# Single substitutions in a minibinder against a VapC toxin

Our target was a bacterial VapC family toxin, the toxic partner in a type II toxin-antitoxin system. The site was a mostly helical surface where nonpolar side chains lay among charged ones, bordered by loops.

The target sequence: MTSIVVDASVIVKWLFPHGGNEANTDKALRLFTEIEAERHAVRQPPHWLAEAAAVAVRIDPSTAREKIAAFFDLQFATLASVEVYSAACALSSELGHHLFDTLYHAVALADDCVLVTADERYYQKAKRFGAIVLLADFDTSQ

The starting binder, a helical design of 63 residues: MRLFKRFLKFIEKLRSGEMSVEEVAKELNVSEESVRFLLELFEQMAEFFNDPDGSYIWERLLQ

The predicted pose of the binder on its target:
């Protein structure tokens, strides 16, 4: 079982599959299948569901409650530690990037797992620190 | 067992009307809102995977 972190760029494709790039959405849905098949464990920073809720309310408030209820009930594990917050602060300072985004990457770095992201801009800025892969390049073999 | 795996066992009963959303929510110990979105998500996955009967999804999750 390989542990991963997913950020809001992936989660939004689960919340709103028809809202964007269809190739990335197909990959995100296959990733969801692999997570629910227990081929990957998910580790999230504690704010992940609040961020998902903000996105859902912004895009379609009429369905936001049911979408967020489902993600709450899926019970993805969370990780908070001094190491995660320290790494997130360092990434934020080094990259000049918003802390709530660097928290996902910090979880991956602290727990020796991989952040799967559809945010190409963040990926290009941060790939030199490791522990990050583009959704488009994530191996969903089988 | 992961919630989506447990949910899949009720798909045909939901579609046939043999079980209601409320009844499935009670069986899974989750909200009715959760069941409604999980059903929507399953249907979106089936569409994207070209898997209208859900057999690919079923096989991947129960391997």
């Amino acid at each position: 079982m390989t542990s991963i972190v997913v950020d809001a760029s992936v989660i939004v494709k689960w919340l709103f599959p028809h809202g964007g790039n269809e190739a990335n959405t197909d990959k995100a849905l296959r990733l969801f299948t692999e997570i629910e098949a227990e081929r990957h464990a998910v580790r999230q920073p504690p704010h992940w569901l609040a961020e998902a809720a903000a996105v859902a309310v912004r895009i379609d408030p009429s369905t936001a409650r049911e979408k967020i209820a489902a993600f709450f009930d899926l019970q993805f594990a969370t990780l908070a530690s001094v190491e995660v917050y320290s790494a997130a602060c360092a990434l934020s300072s080094e990259l000049g990037h918003h802390l709530f985004d660097t928290l996902y990457h910090a979880v991956a770095l602290a727990d020796d797992c991989v952040l799967v992201t559809a945010d190409e801009r963040y990926y290009q800025k941060a790939k030199r620190f490791g522990a990050i892969v583009l959704l488009a390049d994530f191996d969903t073999s089988q | 067992m992961r919630l989506f795996k447990r949910f899949l066992k009720f798909i045909e009963k939901l579609r046939s009307g043999e079980m209601s959303v409320e009844e499935v929510a009670k069986e899974l110990n989750v909200s009715e809102e959760s069941v409604r979105f999980l059903l929507e998500l399953f249907e979106q996955m089936a569409e994207f995977f070209n898997d209208p009967d859900g057999s690919y999804i079923w096989e991947r999750l129960l391997q």

All structures and binding outcomes here were estimated by computation, and none was measured. Each mutant carried one substitution in the binder and was compared with the working design, the best up to that point.

## F37V

We began in the binder's third helix, where Phe37 lay against the target's Glu66, Lys67, Ala70 and Phe71. With valine there, the model found binding about as likely as before. Valine lost Phe71 but kept the rest, so the ring's extra reach appeared dispensable. We kept phenylalanine.

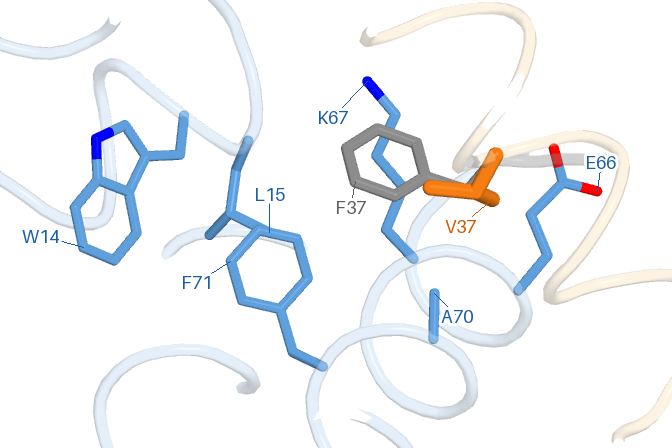
F37V near target Glu66, Lys67, Ala70 and Phe71, with the old side chain gray, the new one orange and target residues blue. Throughout, dashed lines are the polar contacts of just the one model drawn; the text counts only contacts that most of the models share.

## Q63E

Gln63, at the binder's C-terminus, made a hydrogen bond to the target's Arg39. Glutamate left the predicted chance of binding essentially unchanged, and was not adopted. Despite its opposite charge it only grazed the arginine, perhaps because a chain end moves too freely to hold a salt bridge.

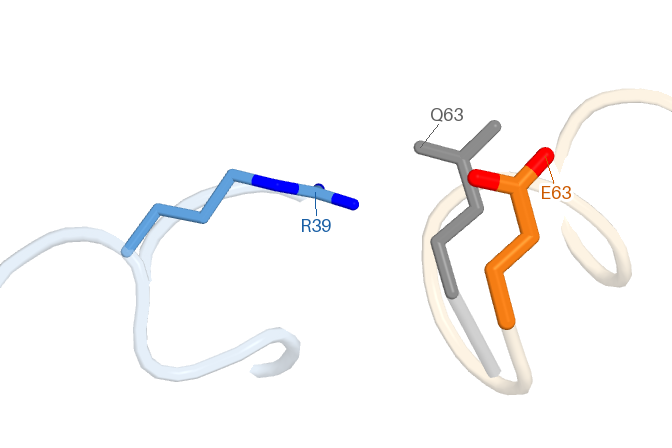
Q63E beside target Arg39.

## S34G

In the third helix, the binder's Ser34 hydrogen-bonded to the target's Asp73 and to the backbone of Ala69 and Ala70. The glycine mutant was far less likely to bind, by the model, which could not place it reliably. Glycine lacks the hydroxyl and also loosens helices, and either effect could have been responsible.

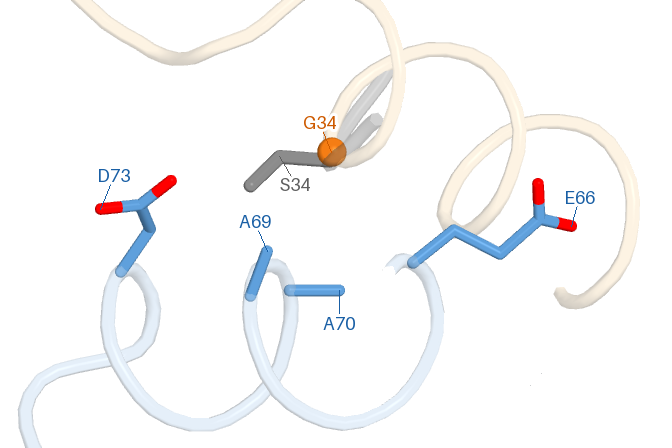
S34G laid onto the earlier design's pose, near target Ala69, Ala70 and Asp73.

## F4L

Phe4, in the binder's first helix, rested on the target's Phe32 and Glu36, with a backbone hydrogen bond to the latter. Leucine made binding much less likely in the prediction. It kept those same partners, although a few contacts slipped elsewhere. Possibly the broad, flat ring seated the binder in a way leucine could not.

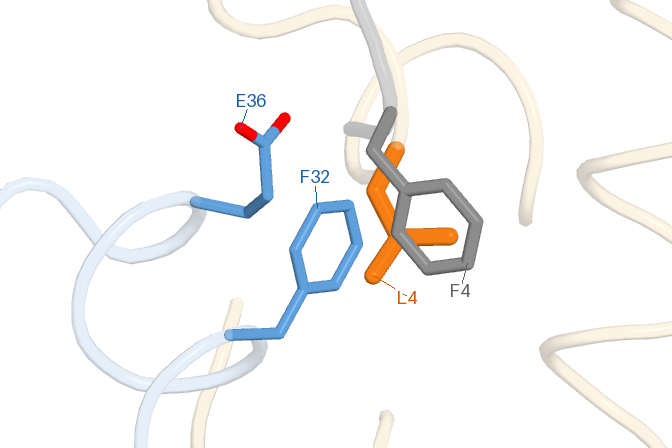
F4L against target Phe32 and Glu36.

## Q44R

Back in the third helix, the binder's Gln44 touched the target's Pro17 and His18 and hydrogen-bonded to the histidine. With arginine, the modelled likelihood of binding fell sharply. The new side chain reached target Leu29 and bonded to the backbone of Pro17 instead of to His18, while binder Lys5 lost its salt bridge to target Glu38. The longer side chain may have nudged the whole binder out of position.

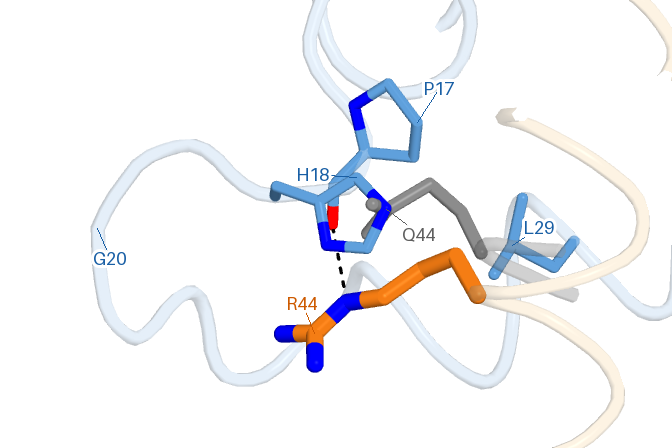
Q44R near target Pro17, His18 and Leu29.

## V30N

Val30 sat in a binder loop, against the target's Asp73. The model judged the asparagine mutant far less likely to bind. Asparagine still touched Asp73, and the one contact lost was that same Lys5 salt bridge, so the contacts hardly explained a drop this large.

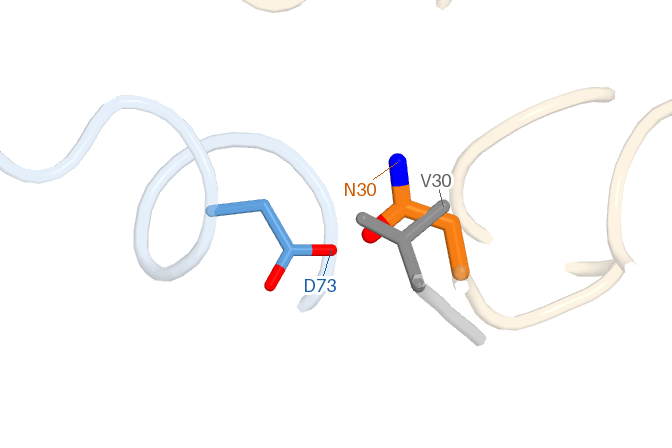
V30N beside target Asp73.

## F49M

The binder's Phe49, late in the third helix, covered the target's Leu29 and Arg30. Methionine left the design much less likely to bind, by the model, and its placement was uncertain. Methionine is nonpolar too, which suggests that the ring's rigidity and surface area mattered.

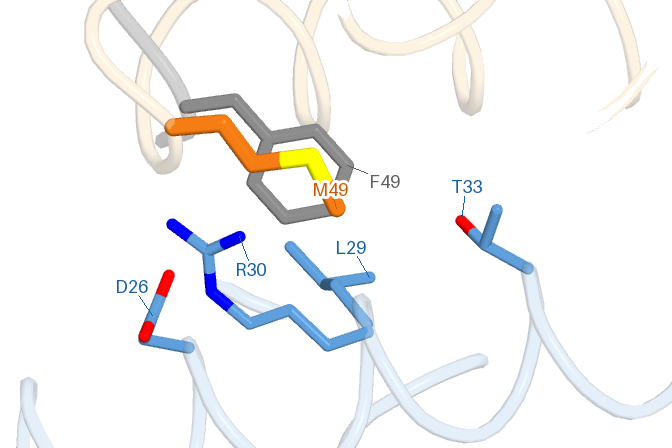
F49M near target Asp26, Leu29, Arg30 and Thr33.

## M45D

One turn earlier, the binder's Met45 nestled against the target's Leu29 and Phe32. Predicted binding became far less likely with aspartate, and no dependable arrangement emerged. A short carboxylate would presumably give up its water here and find no polar partner in return.

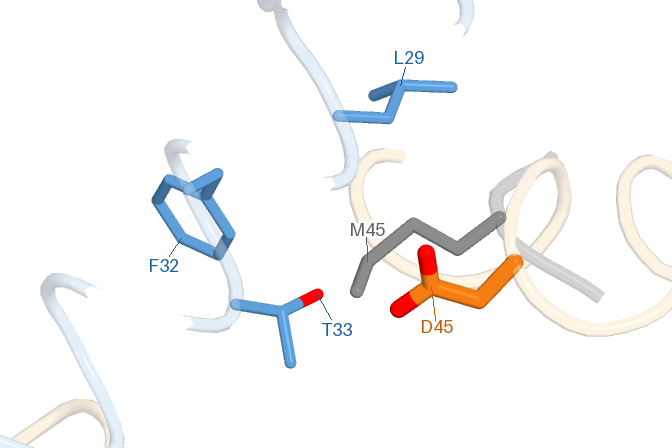
M45D laid onto the earlier design's pose, near target Leu29, Phe32 and Thr33.

## R60E

In the fourth helix, the binder's Arg60 formed a salt bridge with the target's Glu34, touched Thr33 and Gln142, and sat near the like-charged Arg39. Reversing its charge made the design less likely to bind, by the model. Glutamate paired with Arg39 but now faced Glu34 and lost the Thr33 and Gln142 contacts, apparently a poor trade.

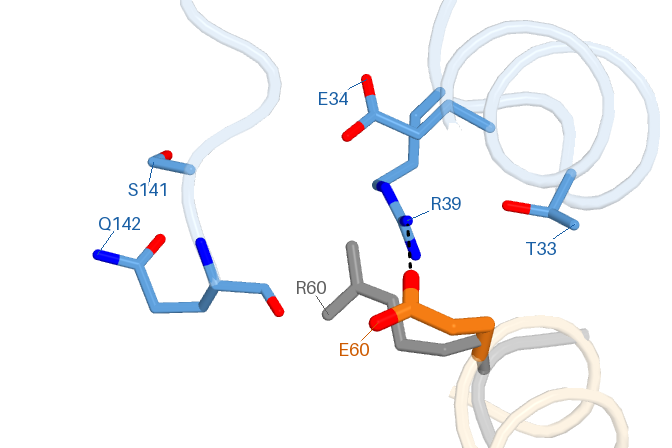
R60E among target Thr33, Glu34, Arg39 and Gln142.

## Q44N

The working design was still our starting sequence, with Gln44 against the target's Pro17 and hydrogen-bonded to His18. The asparagine mutant was more likely to bind, by the model, and became the working design. It preserved both interactions, with less packing on the histidine. A shorter amide probably fitted the gap better and had less flexibility to surrender.

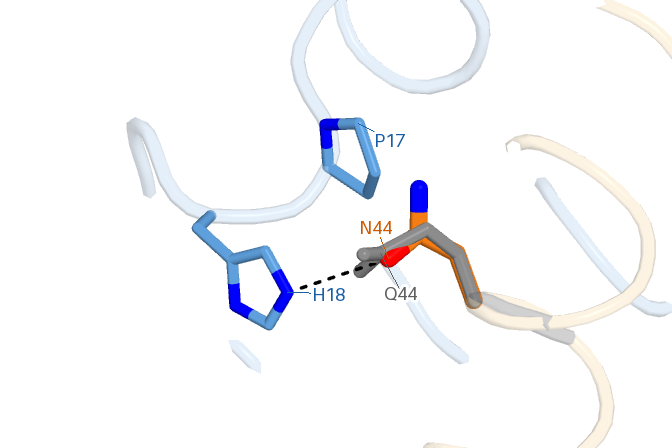
Q44N beside target Pro17 and His18.

## E47D

Nearby on the same helix, the binder's Glu47 just brushed the target's His18. Shortening it to aspartate lowered the computed likelihood of binding. The contact remained marginal and offered no clear explanation, though aspartate is generally less comfortable in a helix.

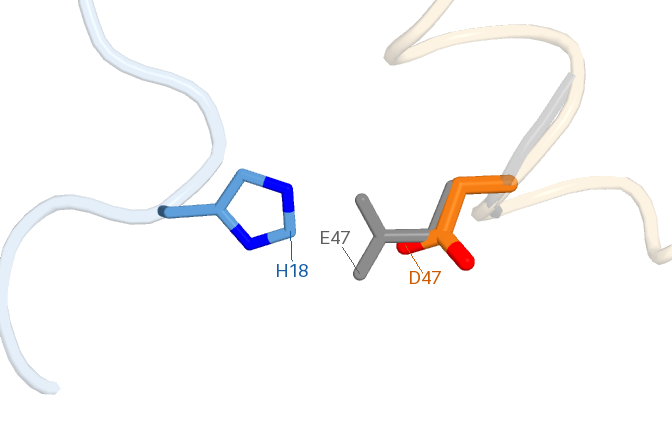
E47D near target His18.

## L41E

Leu41, midway along the binder's third helix, leaned on the target's Phe32. By the model, the glutamate mutant was far less likely to bind, and it had no trustworthy position on the toxin. As at position 45, the probable cost was burying a charge against a greasy surface.

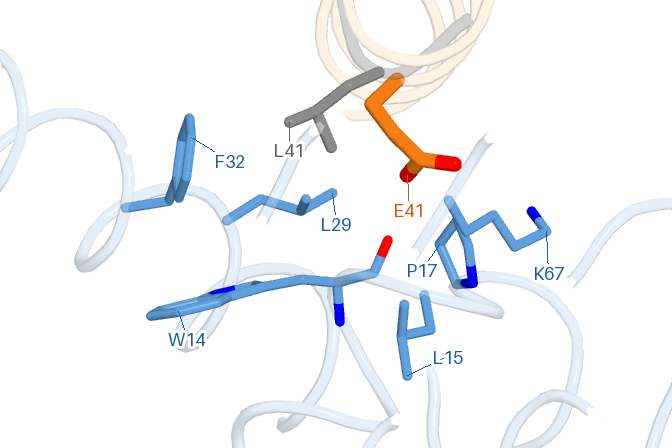
L41E laid onto the earlier design's pose, near target Trp14, Leu15, Leu29 and Phe32.

## N44V

The binder's Asn44 touched the target's Pro17 and hydrogen-bonded to His18. With valine in its place, the model considered binding less likely. Valine kept Pro17 but could not make the hydrogen bond, and binder Glu40 lost its salt bridge to target Lys67. Taken with glutamine and arginine, this suggested that the position needed to be both short and polar.

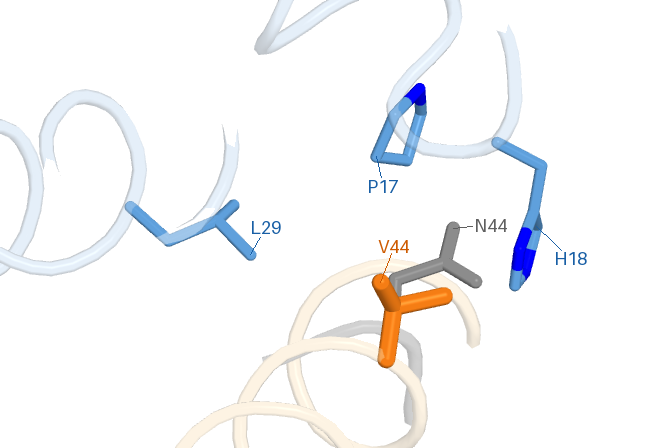
N44V near target Pro17, His18 and Leu29.

## L61R

In the fourth helix, the binder's Leu61 lay across the target's Thr33, Glu36 and Ala37. Arginine made predicted binding much less likely, and the model could not settle on a complex. Even with acidic residues nearby, the spot may have had no room for a long, charged side chain.

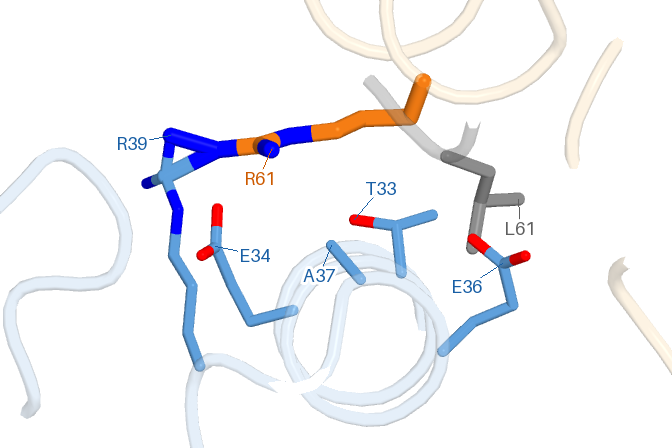
L61R near target Thr33, Glu34, Glu36, Ala37 and Arg39.

## E33D

Early in the third helix, the binder's Glu33 formed a salt bridge with the target's Arg65 and touched Glu66. The aspartate mutant was about as likely to bind, by the model, so glutamate stayed. Aspartate lost the bridge and sat close to the like-charged Glu66, which implied that this ion pair contributed little.

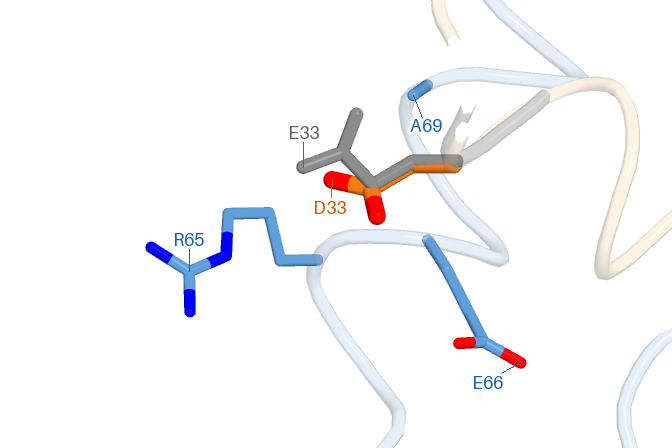
E33D near target Arg65 and Glu66.

## L61V

We returned to the binder's Leu61, still resting on the target's Thr33, Glu36 and Ala37. With valine, binding became more likely in the model, and this mutant became the working design. Valine touched only Thr33, but binder Phe49 now reached Thr33 too, as Arg60 left it, and binder Lys5 met target Glu36. A smaller side chain may have let its neighbours settle closer, consistent with the arginine result.

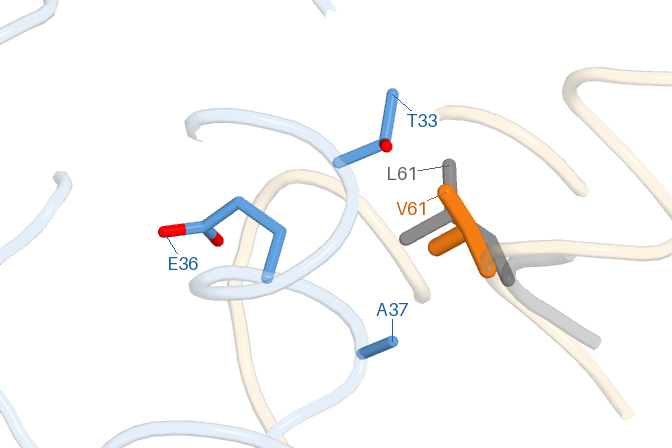
L61V near target Thr33, Glu36 and Ala37.

## E22S

The binder's own Glu22, in its second helix, had no lasting contact with the toxin. Serine made no real difference to the predicted chance of binding and was not kept. It made no steady contact either, as one would expect away from the interface.

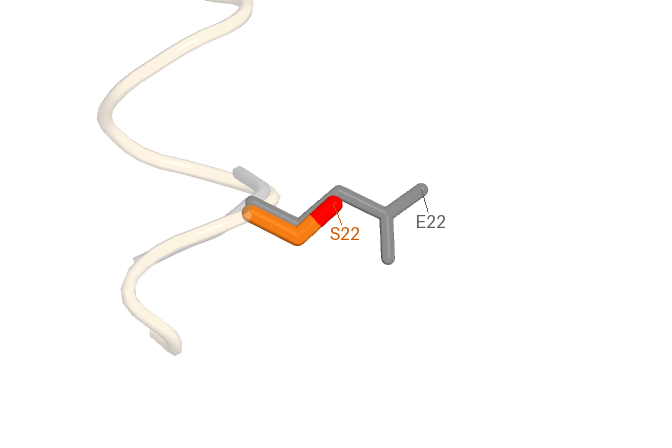
E22S, with no target residue close enough to be drawn.

## Q63N

In the working design, the binder's terminal Gln63 only skimmed the target's Arg39. Asparagine was neither more nor less likely to bind, by the model, and glutamine remained. The contact stayed faint, and binder Arg60 stopped packing against Arg39. As with glutamate, the chain end seemed to matter little.

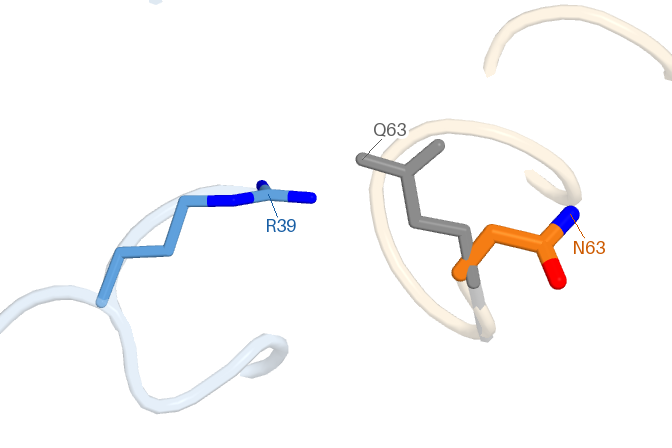
Q63N beside target Arg39.

## Q44N + L61V

The best design overall carried Q44N + L61V. It was more likely to bind than the start, by the model, and its interface was predicted with confidence.

Its sequence: MRLFKRFLKFIEKLRSGEMSVEEVAKELNVSEESVRFLLELFENMAEFFNDPDGSYIWERVLQ

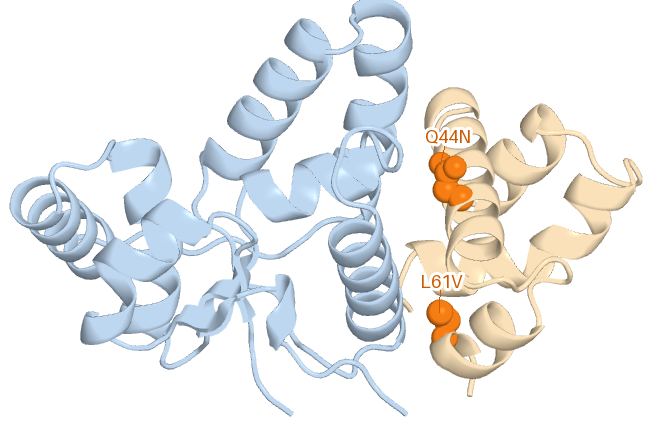
The final complex, with the target pale blue, the binder pale orange and the side chains changed by Q44N + L61V as orange spheres.

## What this target wanted

The predictions favored nonpolar cover over the target's Leu29 and Phe32, supplied by binder Phe4, Leu41, Met45 and Phe49, with aromatic rings preferred at 4 and 49. Binder Phe48 also lay on Leu29, and Arg2 paired with target Glu36, but neither was varied.

Around that core, the model favored binder Ser34 bonding to target Asp73 and the nearby backbone, Val30 beside that same aspartate, the short amide of Asn44 and the acid of Glu47 toward target His18, Arg60 toward target Glu34, and a compact, nonpolar Val61 on target Thr33. Binder positions 22, 33, 37 and 63 tolerated what was tried.

The changes to avoid, according to the predictions, were acids at binder positions 41, 45 and 60, arginine at 44 or 61, asparagine at 30, a shorter acid at 47, and the loss of the hydrogen-bonding side chains at 34 and 44 or the rings at 4 and 49.